Designing an antibody Fv against Immunity protein 53

The target was Immunity protein 53 from Eubacteriales: MSIDKFWIAYEYDREKMTAERVYRYDHGLMERKKIDGTWFEEREALCIFCGEDWDYEDITEEEANKITVKF

The starting Fv, numbered sequentially along each chain, was: VH: QVQLKESGPGLVAPSQSLSITCTVSGFSETPSVDSWIRQPPGKGLEWLGVIIFDVNEFYNSAFLSRLSISKDNSKSQVFLKMNSLQTDDTAIYYCVRKEKYGYQVWGAGTTVTVSS VL: DVLMTQTPLSLPVSLGDQASISCRSSQSLLSSYGKNVVEWYLQKPGQSPQLLIYKASNRFSGVPDRFSGSGSGTDFTLKINRVEAEDLGLYYCFQTFTSQSTFGGGTKLEIK

Predicted structure:
């Protein structure tokens, strides 16, 4: 995983292309994907790396763009 | 197998600034999350702050005005700077790295004594 | 800031006793995803601290099964089923739920 730019998903189902949560990170900007497919900044989500839950899966940018989030 | 080693000044006079360098060696596939934690003599652990990757810092509110954490990835180093030292800043200072779950990698610590 | 209150401050025991250490937080540490973001650390005499328990109840690799963590929300407990000499030292709970992480005040486990 690059520390400059990455995409992660929680509860990713590759067959359905769905996930519970999807995040993208770019040089300090942490964003969460919405149900409508747009992204919003959520700086407090960086607490994932402080100790919240490391059970995410690394995904590609293409996967992040195609995934439908459930909530 | 990441290893951390702190290097600091040992003895510092009151009102001066403290600089400690943490040198990181070894390889990890997880993103780097590095913290500074201190322990005054005979007292408990005190979390000072964290740098997430190399640009996202969070600090203990009690130290926010005089503490900074920074990182130089090209040298594999993490830095602690603390201004306006007082005698109650005497402590062992630890550099700590989070590996997936919890602070799994601790340096041995460096003792800083603030005395005239 | 989240306050972490540990009790007792000192816990004298005989080898083979069960030991129990309590940690209470000033706010819930249960994430919206159902995880309690609490860790337990042991600092043996003369050593750096070491991770024992993460996410309230998961033993870190290599930690003996006589250690167990439990609790949810604001109340958390570390238990040692049969204390051994190597278990003596300072125990800390630690929250990483907020961006400003907090240690408890510590509990010294020592021989009577």
């Amino acid at each position: 995983m690059s520390i400059d730019k990455f995409w992660i998903a929680y509860e990713y189902d590759r067959e359905k292309m769905t996930a519970e949560r999807v995040y993208r990170y770019d040089h300090g900007l942490m964003e969460r994907k919405k149900i409508d497919g747009t992204w919003f900044e959520e700086r407090e989500a960086l607490c994932i790396f402080c100790g919240e839950d490391w059970d995410y899966e690394d995904i590609t940018e293409e996967e992040a763009n195609k995934i439908t989030v459930k909530f | 197998q990441v290893q951390l080693k702190e290097s600091g000044p040992g003895l510092v006079a009151p009102s001066q600034s403290l600089s400690i360098t943490c040198t990181v060696s070894g390889f990890s596939e997880t993103p780097s999350v590095d913290s500074w934690i201190r322990q005054p003599p005979g007292k408990g652990l005190e979390w000072l702050g964290v740098i997430i990757f190399d640009v996202n810092e969070f600090y203990n509110s009690a130290f926010l005005s005089r503490l900074s954490i920074s990182k130089d990835n090209s040298k594999s180093q993490v830095f602690l700077k603390m201004n306006s030292l007082q005698t109650d800043d005497t402590a062992i200072y630890y550099c700590v790295r989070k590996e997936k779950y919890g602070y799994q990698v601790w340096g041995a610590g460096t003792t800083v004594t603030v005395s005239s | 800031d989240v306050l972490m209150t540990q009790t007792p401050l000192s816990l004298p025991v005989s080898l083979g006793d069960q030991a129990s250490i309590s940690c209470r937080s000033s706010q819930s540490l249960l994430s919206s995803y159902g995880k309690n973001v609490v860790e337990w650390y042991l600092q043996k005499p003369g050593q750096s601290p070491q991770l024992l328990i993460y996410k309230a109840s998961n033993r870190f690799s290599g930690v003996p099964d006589r250690f167990s963590g439990s609790g949810s929300g604001t109340d958390f407990t570390l238990k040692i089923n049969r204390v051994e000499a190597e278990d003596l030292g300072l125990y800390y709970c630690f929250q990483t739920f907020t961006s400003q992480s907090t240690f408890g005040g510590g509990t010294k486990l020592e021989i009577k």

Every structure and outcome here was computed rather than measured, with each effect judged by comparing predicted interfaces.

The first mutant changed light-chain S to H at position 31 and K to I at position 35, and the modelled interaction stayed about the same. H31 gained a hydrogen bond to target E52, while I35 traded salt bridges with target D53 and D55 for packing against D53. Gain and loss may have cancelled. The starting Fv remained the working design.

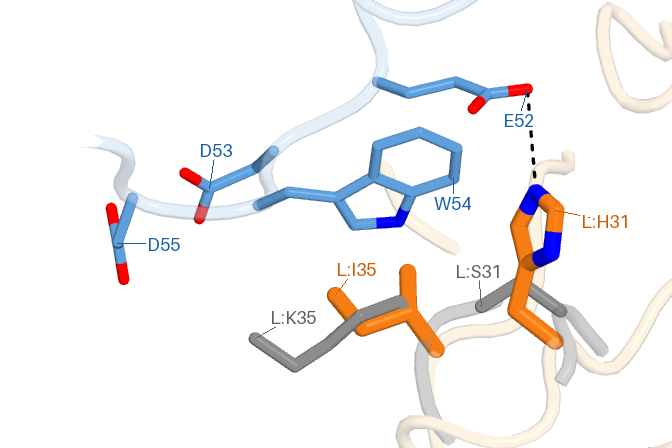
Light-chain S to H at position 31 and K to I at position 35, with old side chains gray, new ones orange, and target E52, D53 and D55 blue. Throughout, dashed lines are the polar contacts of just the one model drawn; the text follows the consensus of the predictions, so the two can differ.

Next came heavy-chain P to G at position 31 and N to E at position 56. The modelled interaction got weaker. P31 had rested against target M1, and N56 had hydrogen-bonded to target Y25 and touched L46. The mutant could not be placed reliably, so the loss of those contacts was only a possible cause.

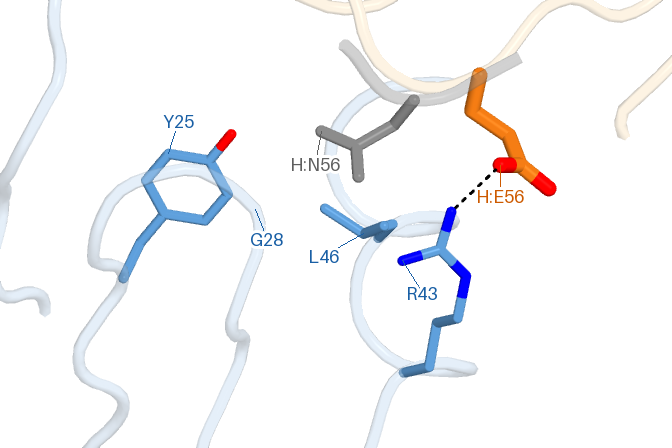
Heavy-chain N to E at position 56, near target Y25 and L46.

Light-chain Y to F at position 33, with V to K at position 37, left the predicted strength level. Without its hydroxyl, residue 33 lost hydrogen bonds to target R21 and R32 but lay against Y10 and R21. K37 formed a salt bridge with target D53, and light-chain S32 bonded to target R21, plausibly compensating. Neither substitution was kept.

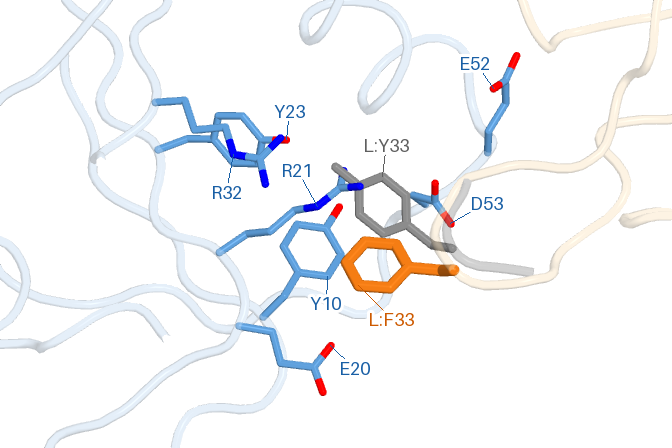
Light-chain Y to F at position 33, with target Y10, R21 and R32.

With heavy-chain F to S at position 53 and N to L at position 56, the modelled interaction hardly changed. S53 gave up the ring's contacts with target F6 and F49 but took over the hydrogen bond to Y25, while L56 leaned on target R43 and L46. The pose shifted, and new contacts with the target's N-terminus may have offset the lost packing. The working design stood.

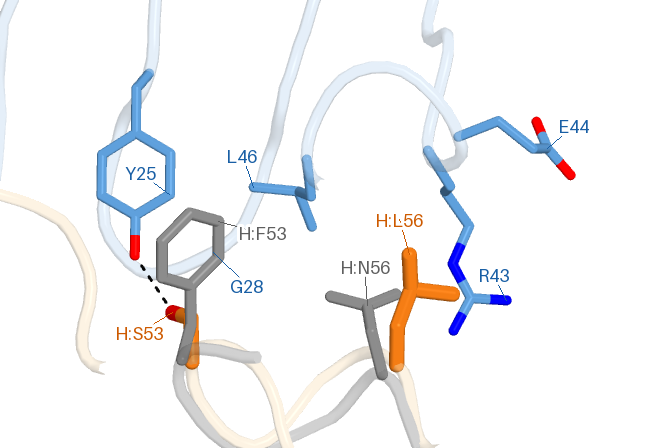
Heavy-chain F to S at position 53 and N to L at position 56, near target Y25 and L46, with the old binder overlaid on the new pose.

Heavy-chain N to Y at position 56 and Y to S at position 101, with light-chain T to L at position 96, weakened the modelled interaction. The original residues had hydrogen-bonded to target Y25, D55 and the C50 backbone, respectively. No dependable pose emerged, and the blame could not be divided.

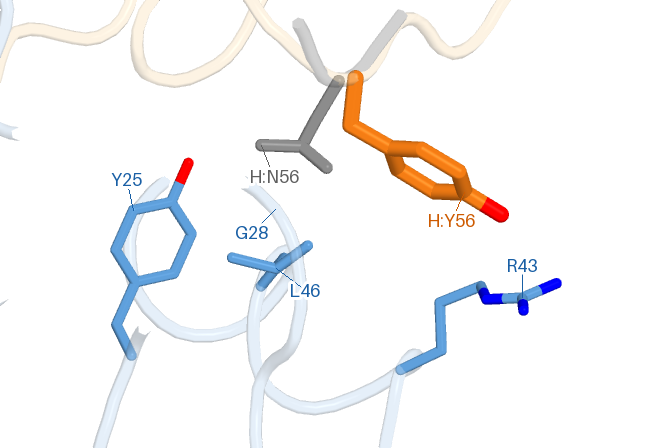
Heavy-chain N to Y at position 56, beside target Y25, R43 and L46.

Changing heavy-chain V to A at position 33 and Y to L at position 103 made little difference to predicted binding. Alanine lost most of valine's packing against target F49 and W54, but nearby binder residues picked up contacts with both rings, perhaps filling in. Residue 103 had no steady contact either way. The pair was dropped.

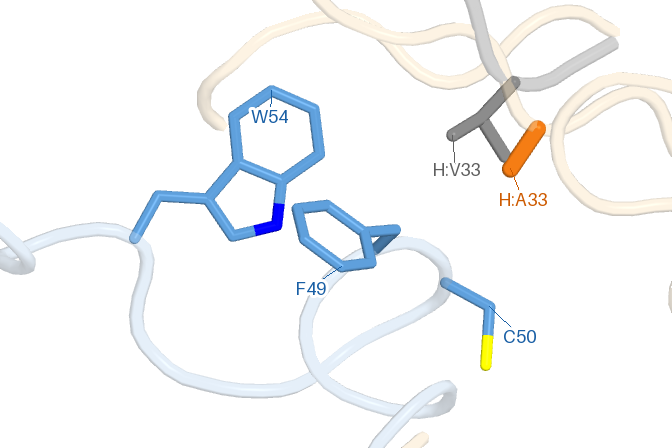
Heavy-chain V to A at position 33, with target F49 and W54.

The next mutant combined heavy-chain T to M at position 30, P to D at position 31 and K to Y at position 98. The modelled interaction got far weaker. T30 had grazed target W54, P31 had touched target M1, and K98 had bonded to the target's C50 backbone while lying against W54. A rigid ring might not replace lysine's flexible reach, and aspartate might suit the nonpolar surroundings poorly, but the structure was too uncertain to tell.

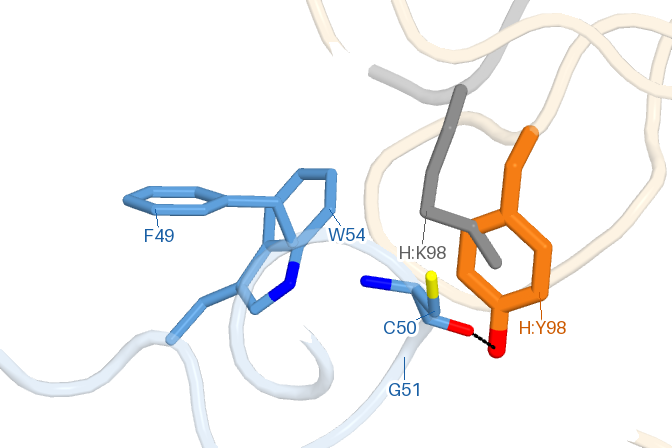
Heavy-chain K to Y at position 98, near target C50 and W54.

Heavy-chain T to L at position 30, with F to Y at position 53, also made the modelled interaction much weaker. F53 had sat among target F6, Y25 and F49, where an added hydroxyl might be costly to bury. However, this mutant and the previous one both enlarged residue 30, and without a trustworthy pose either explanation remained open.

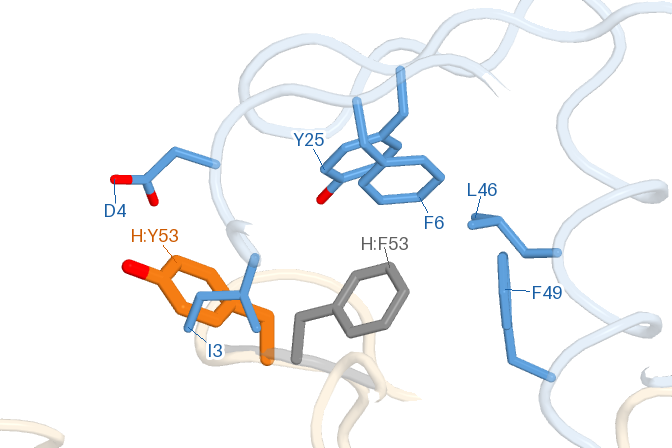
Heavy-chain F to Y at position 53, overlaid on the earlier pose among target F6, Y25 and F49.

Heavy-chain I to M at position 52 and F to Q at position 58 came with light-chain K to Y at position 35, and predicted strength held steady. Residues 52 and 58 lost target L46 and R43, respectively, and both touched C50. Y35 exchanged salt bridges for a bond to the target's E52 backbone and packing on D55. The pose shifted, adding possibly compensating contacts with target M1 and S2. Nothing was carried forward.

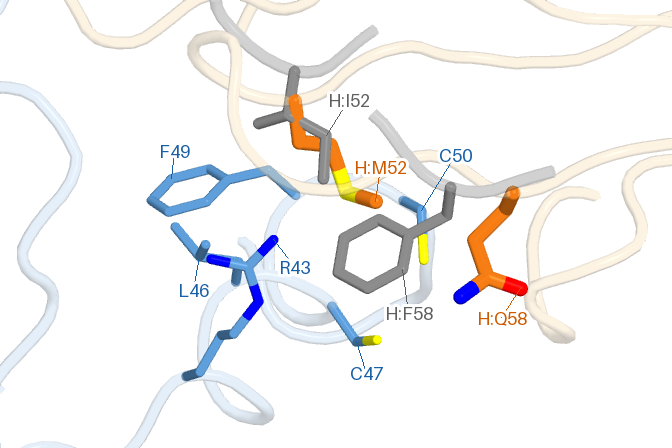
Heavy-chain I to M at position 52 and F to Q at position 58, with target R43, L46, F49 and C50.

After heavy-chain E to M at position 29 and V to R at position 33, plus light-chain K to L at position 55, the modelled interaction weakened. E29 had only brushed target M1, while K55 had paired with target D55. V33 had sat against target F49 and W54, where alanine was tolerated but a long, charged arginine might not fit. No reliable pose was available to check this.

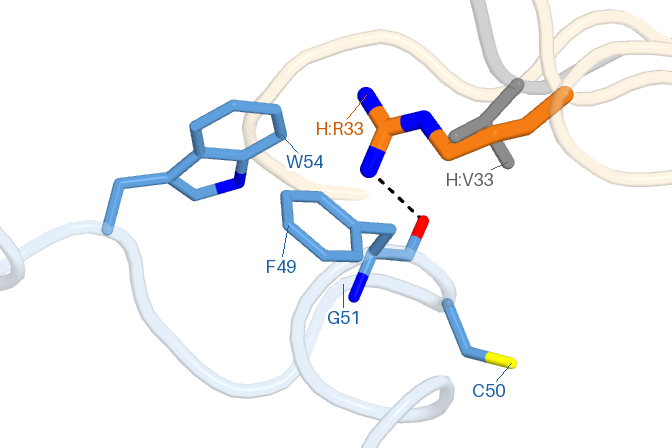
Heavy-chain V to R at position 33, beside target F49 and W54.

Heavy-chain Y to E at position 101 and light-chain S to Y at position 99 left the modelled interaction much as it was. Residue 101 lost its hydrogen bond to target D55. In a possible even trade, Y99 settled against target E44 and heavy-chain K100 gained a salt bridge with target D58. The working design was still the starting Fv.

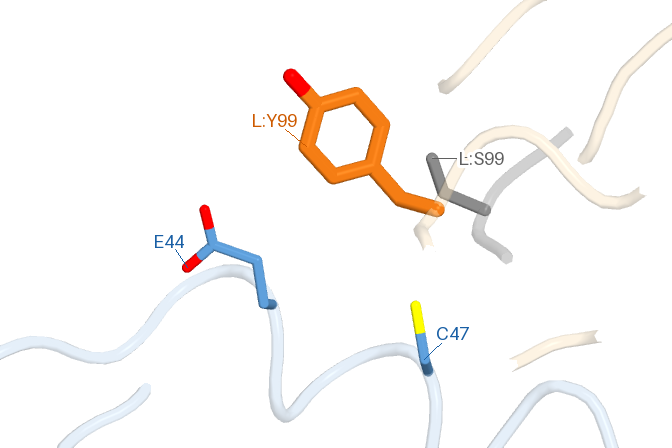
Light-chain S to Y at position 99, with target E44 and C47.

Then came heavy-chain F to L at position 53 and light-chain T to V at position 96. The modelled interaction got stronger. L53 kept the contacts with target F6, Y25 and F49 and added I3. Valine, shaped like threonine but nonpolar, replaced a hydrogen bond to the target's C50 backbone with packing against C50 and G51. Better nonpolar fit seemed to outweigh the loss of polar links to target D55, though neither substitution was tested alone. This became the working design.

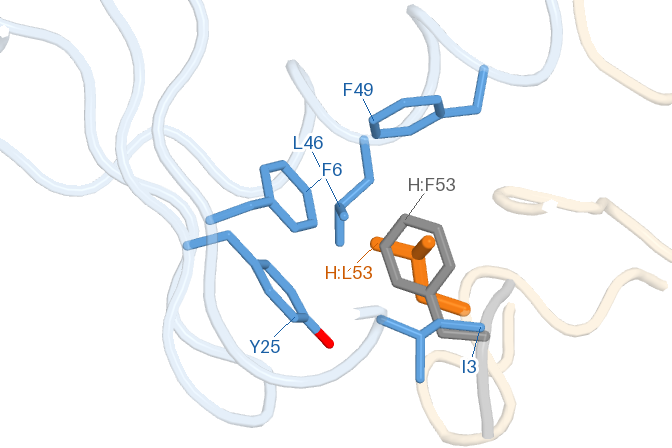
Heavy-chain F to L at position 53, among target I3, F6, Y25 and F49.

On that background, heavy-chain P to I at position 31, with light-chain S to E at position 32 and S to L at position 99, strengthened the modelled interaction. I31 held target M1 and F49 but lost W54. E32 turned a glancing contact with target R32 into a salt bridge, and L99 exchanged hydrogen bonds to target E44 for packing against L46 and C47. Both charge pairing and nonpolar burial could have contributed, and all three substitutions were kept.

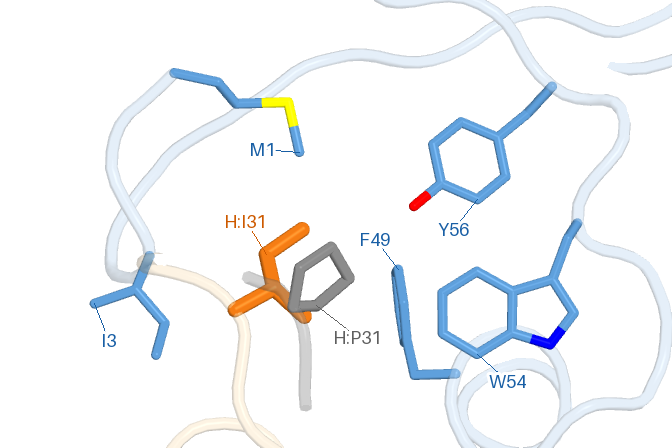
Heavy-chain P to I at position 31, near target M1, F49 and W54.

Light-chain S to N at position 31 and Y to S at position 33 followed, and the modelled interaction grew stronger. N31 merely grazed target D53. Where Y33 had lain against target R21 and R32, S33 hydrogen-bonded to R21 and D53. The smaller side chain may have made room for light-chain E32, which added a salt bridge to target R21 despite nearing the like-charged E42. The pair joined the working design.

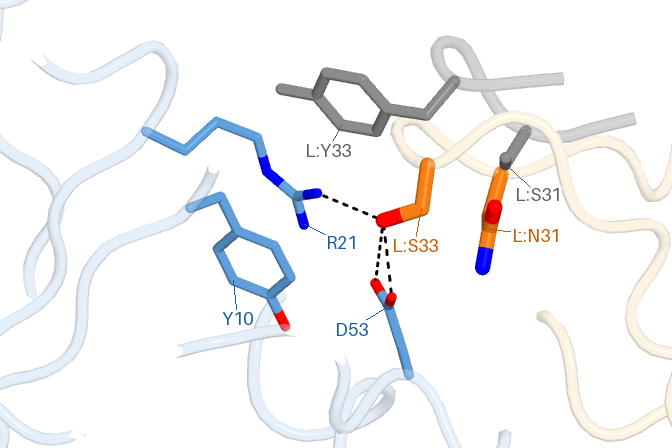
Light-chain S to N at position 31 and Y to S at position 33, near target R21 and D53, with the old binder overlaid on the new pose.

Heavy-chain V to A at position 33, with K to R at position 98, produced no clear change in predicted binding. A33 loosened its contact with target F49 and C50, while R98 kept the bond to the target's C50 backbone and added packing on C50 and G51. These effects may have balanced, and neither substitution was retained.

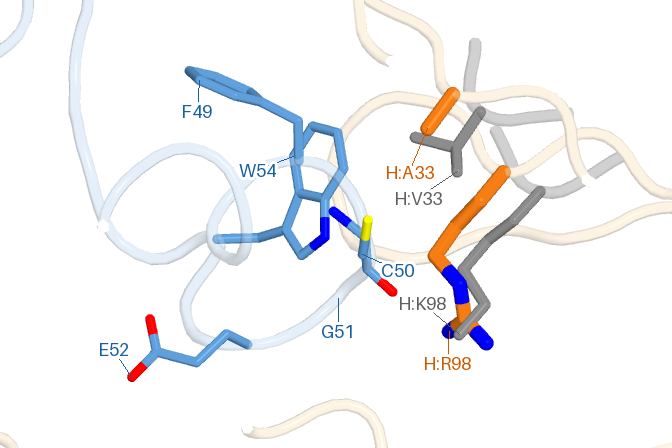
Heavy-chain V to A at position 33 and K to R at position 98, with target F49, C50 and G51.

When heavy-chain K to R at position 98 came instead with D to E at position 54 and E to S at position 99, the modelled interaction got weaker. R98 still bonded to the target's C50 backbone, E54 touched target I3 more fully, and residue 99 had no steady contact before or after. The contacts did not explain the decline, and the mutant was set aside.

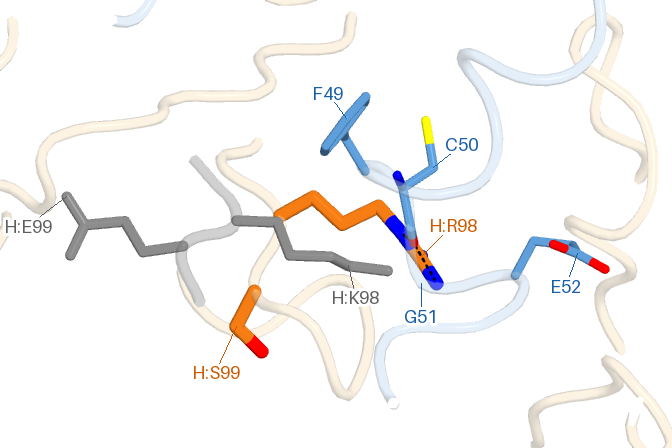
Heavy-chain K to R at position 98 and E to S at position 99, with target C50 and G51.

Light-chain K to M at position 35 and V to I at position 96 left the modelled interaction essentially unchanged. M35 packed against target D53, whereas lysine had skimmed D55, and I96 touched target G51 as valine had. Light-chain E32 lost its salt bridge to target R21, perhaps cancelling any gain. The working design stayed as it was.

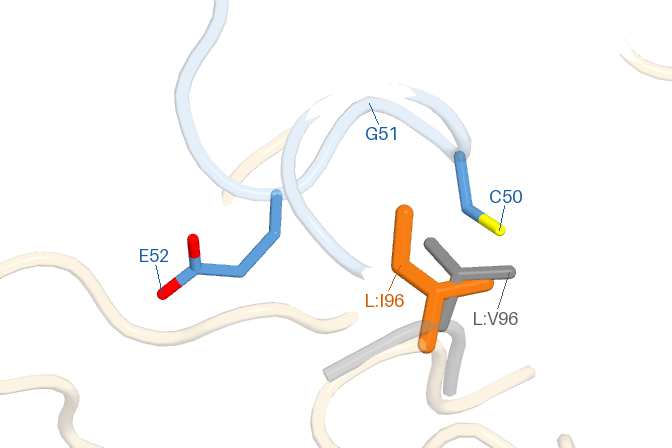
Light-chain V to I at position 96, beside target C50, G51 and E52.

The best design overall was therefore the fourteenth mutant, with a modelled interaction far stronger than at the start and a confidently predicted interface. It carried heavy-chain I31 and L53, and light-chain N31, E32, S33, V96 and L99.

Its sequence was: VH: QVQLKESGPGLVAPSQSLSITCTVSGFSETISVDSWIRQPPGKGLEWLGVIILDVNEFYNSAFLSRLSISKDNSKSQVFLKMNSLQTDDTAIYYCVRKEKYGYQVWGAGTTVTVSS VL: DVLMTQTPLSLPVSLGDQASISCRSSQSLLNESGKNVVEWYLQKPGQSPQLLIYKASNRFSGVPDRFSGSGSGTDFTLKINRVEAEDLGLYYCFQVFTLQSTFGGGTKLEIK

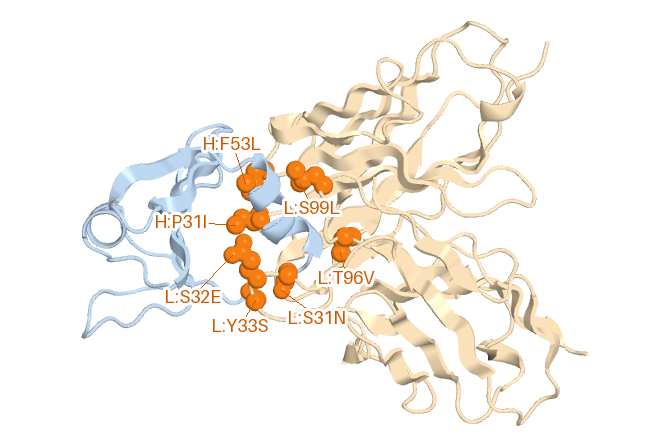
The whole final complex, with the target pale blue, the binder pale orange and side chains that differ from the start as orange spheres.

So what did this target want? The predictions favored aliphatic side chains over its nonpolar surface around F6, L46, F49 and C50: heavy-chain I31, V33, I52 and L53, with light-chain L99 alongside and V96 on target G51. Hydrogen bonds from heavy-chain N56 to target Y25, and from heavy-chain lysine or arginine at 98 to the target's C50 backbone, accompanied that packing. Opposite target R21 and R32, they favored an acidic light-chain residue 32 beside a small, polar residue 33. Salt bridges to target D55 appeared dispensable.

The cautions were less certain, because substitutions always came in groups. The predictions disfavored heavy-chain combinations containing a larger residue at 30, glycine or aspartate at 31, arginine at 33, tyrosine at 53 or 98, glutamate or tyrosine at 56, or glutamate at 54 together with serine at 99.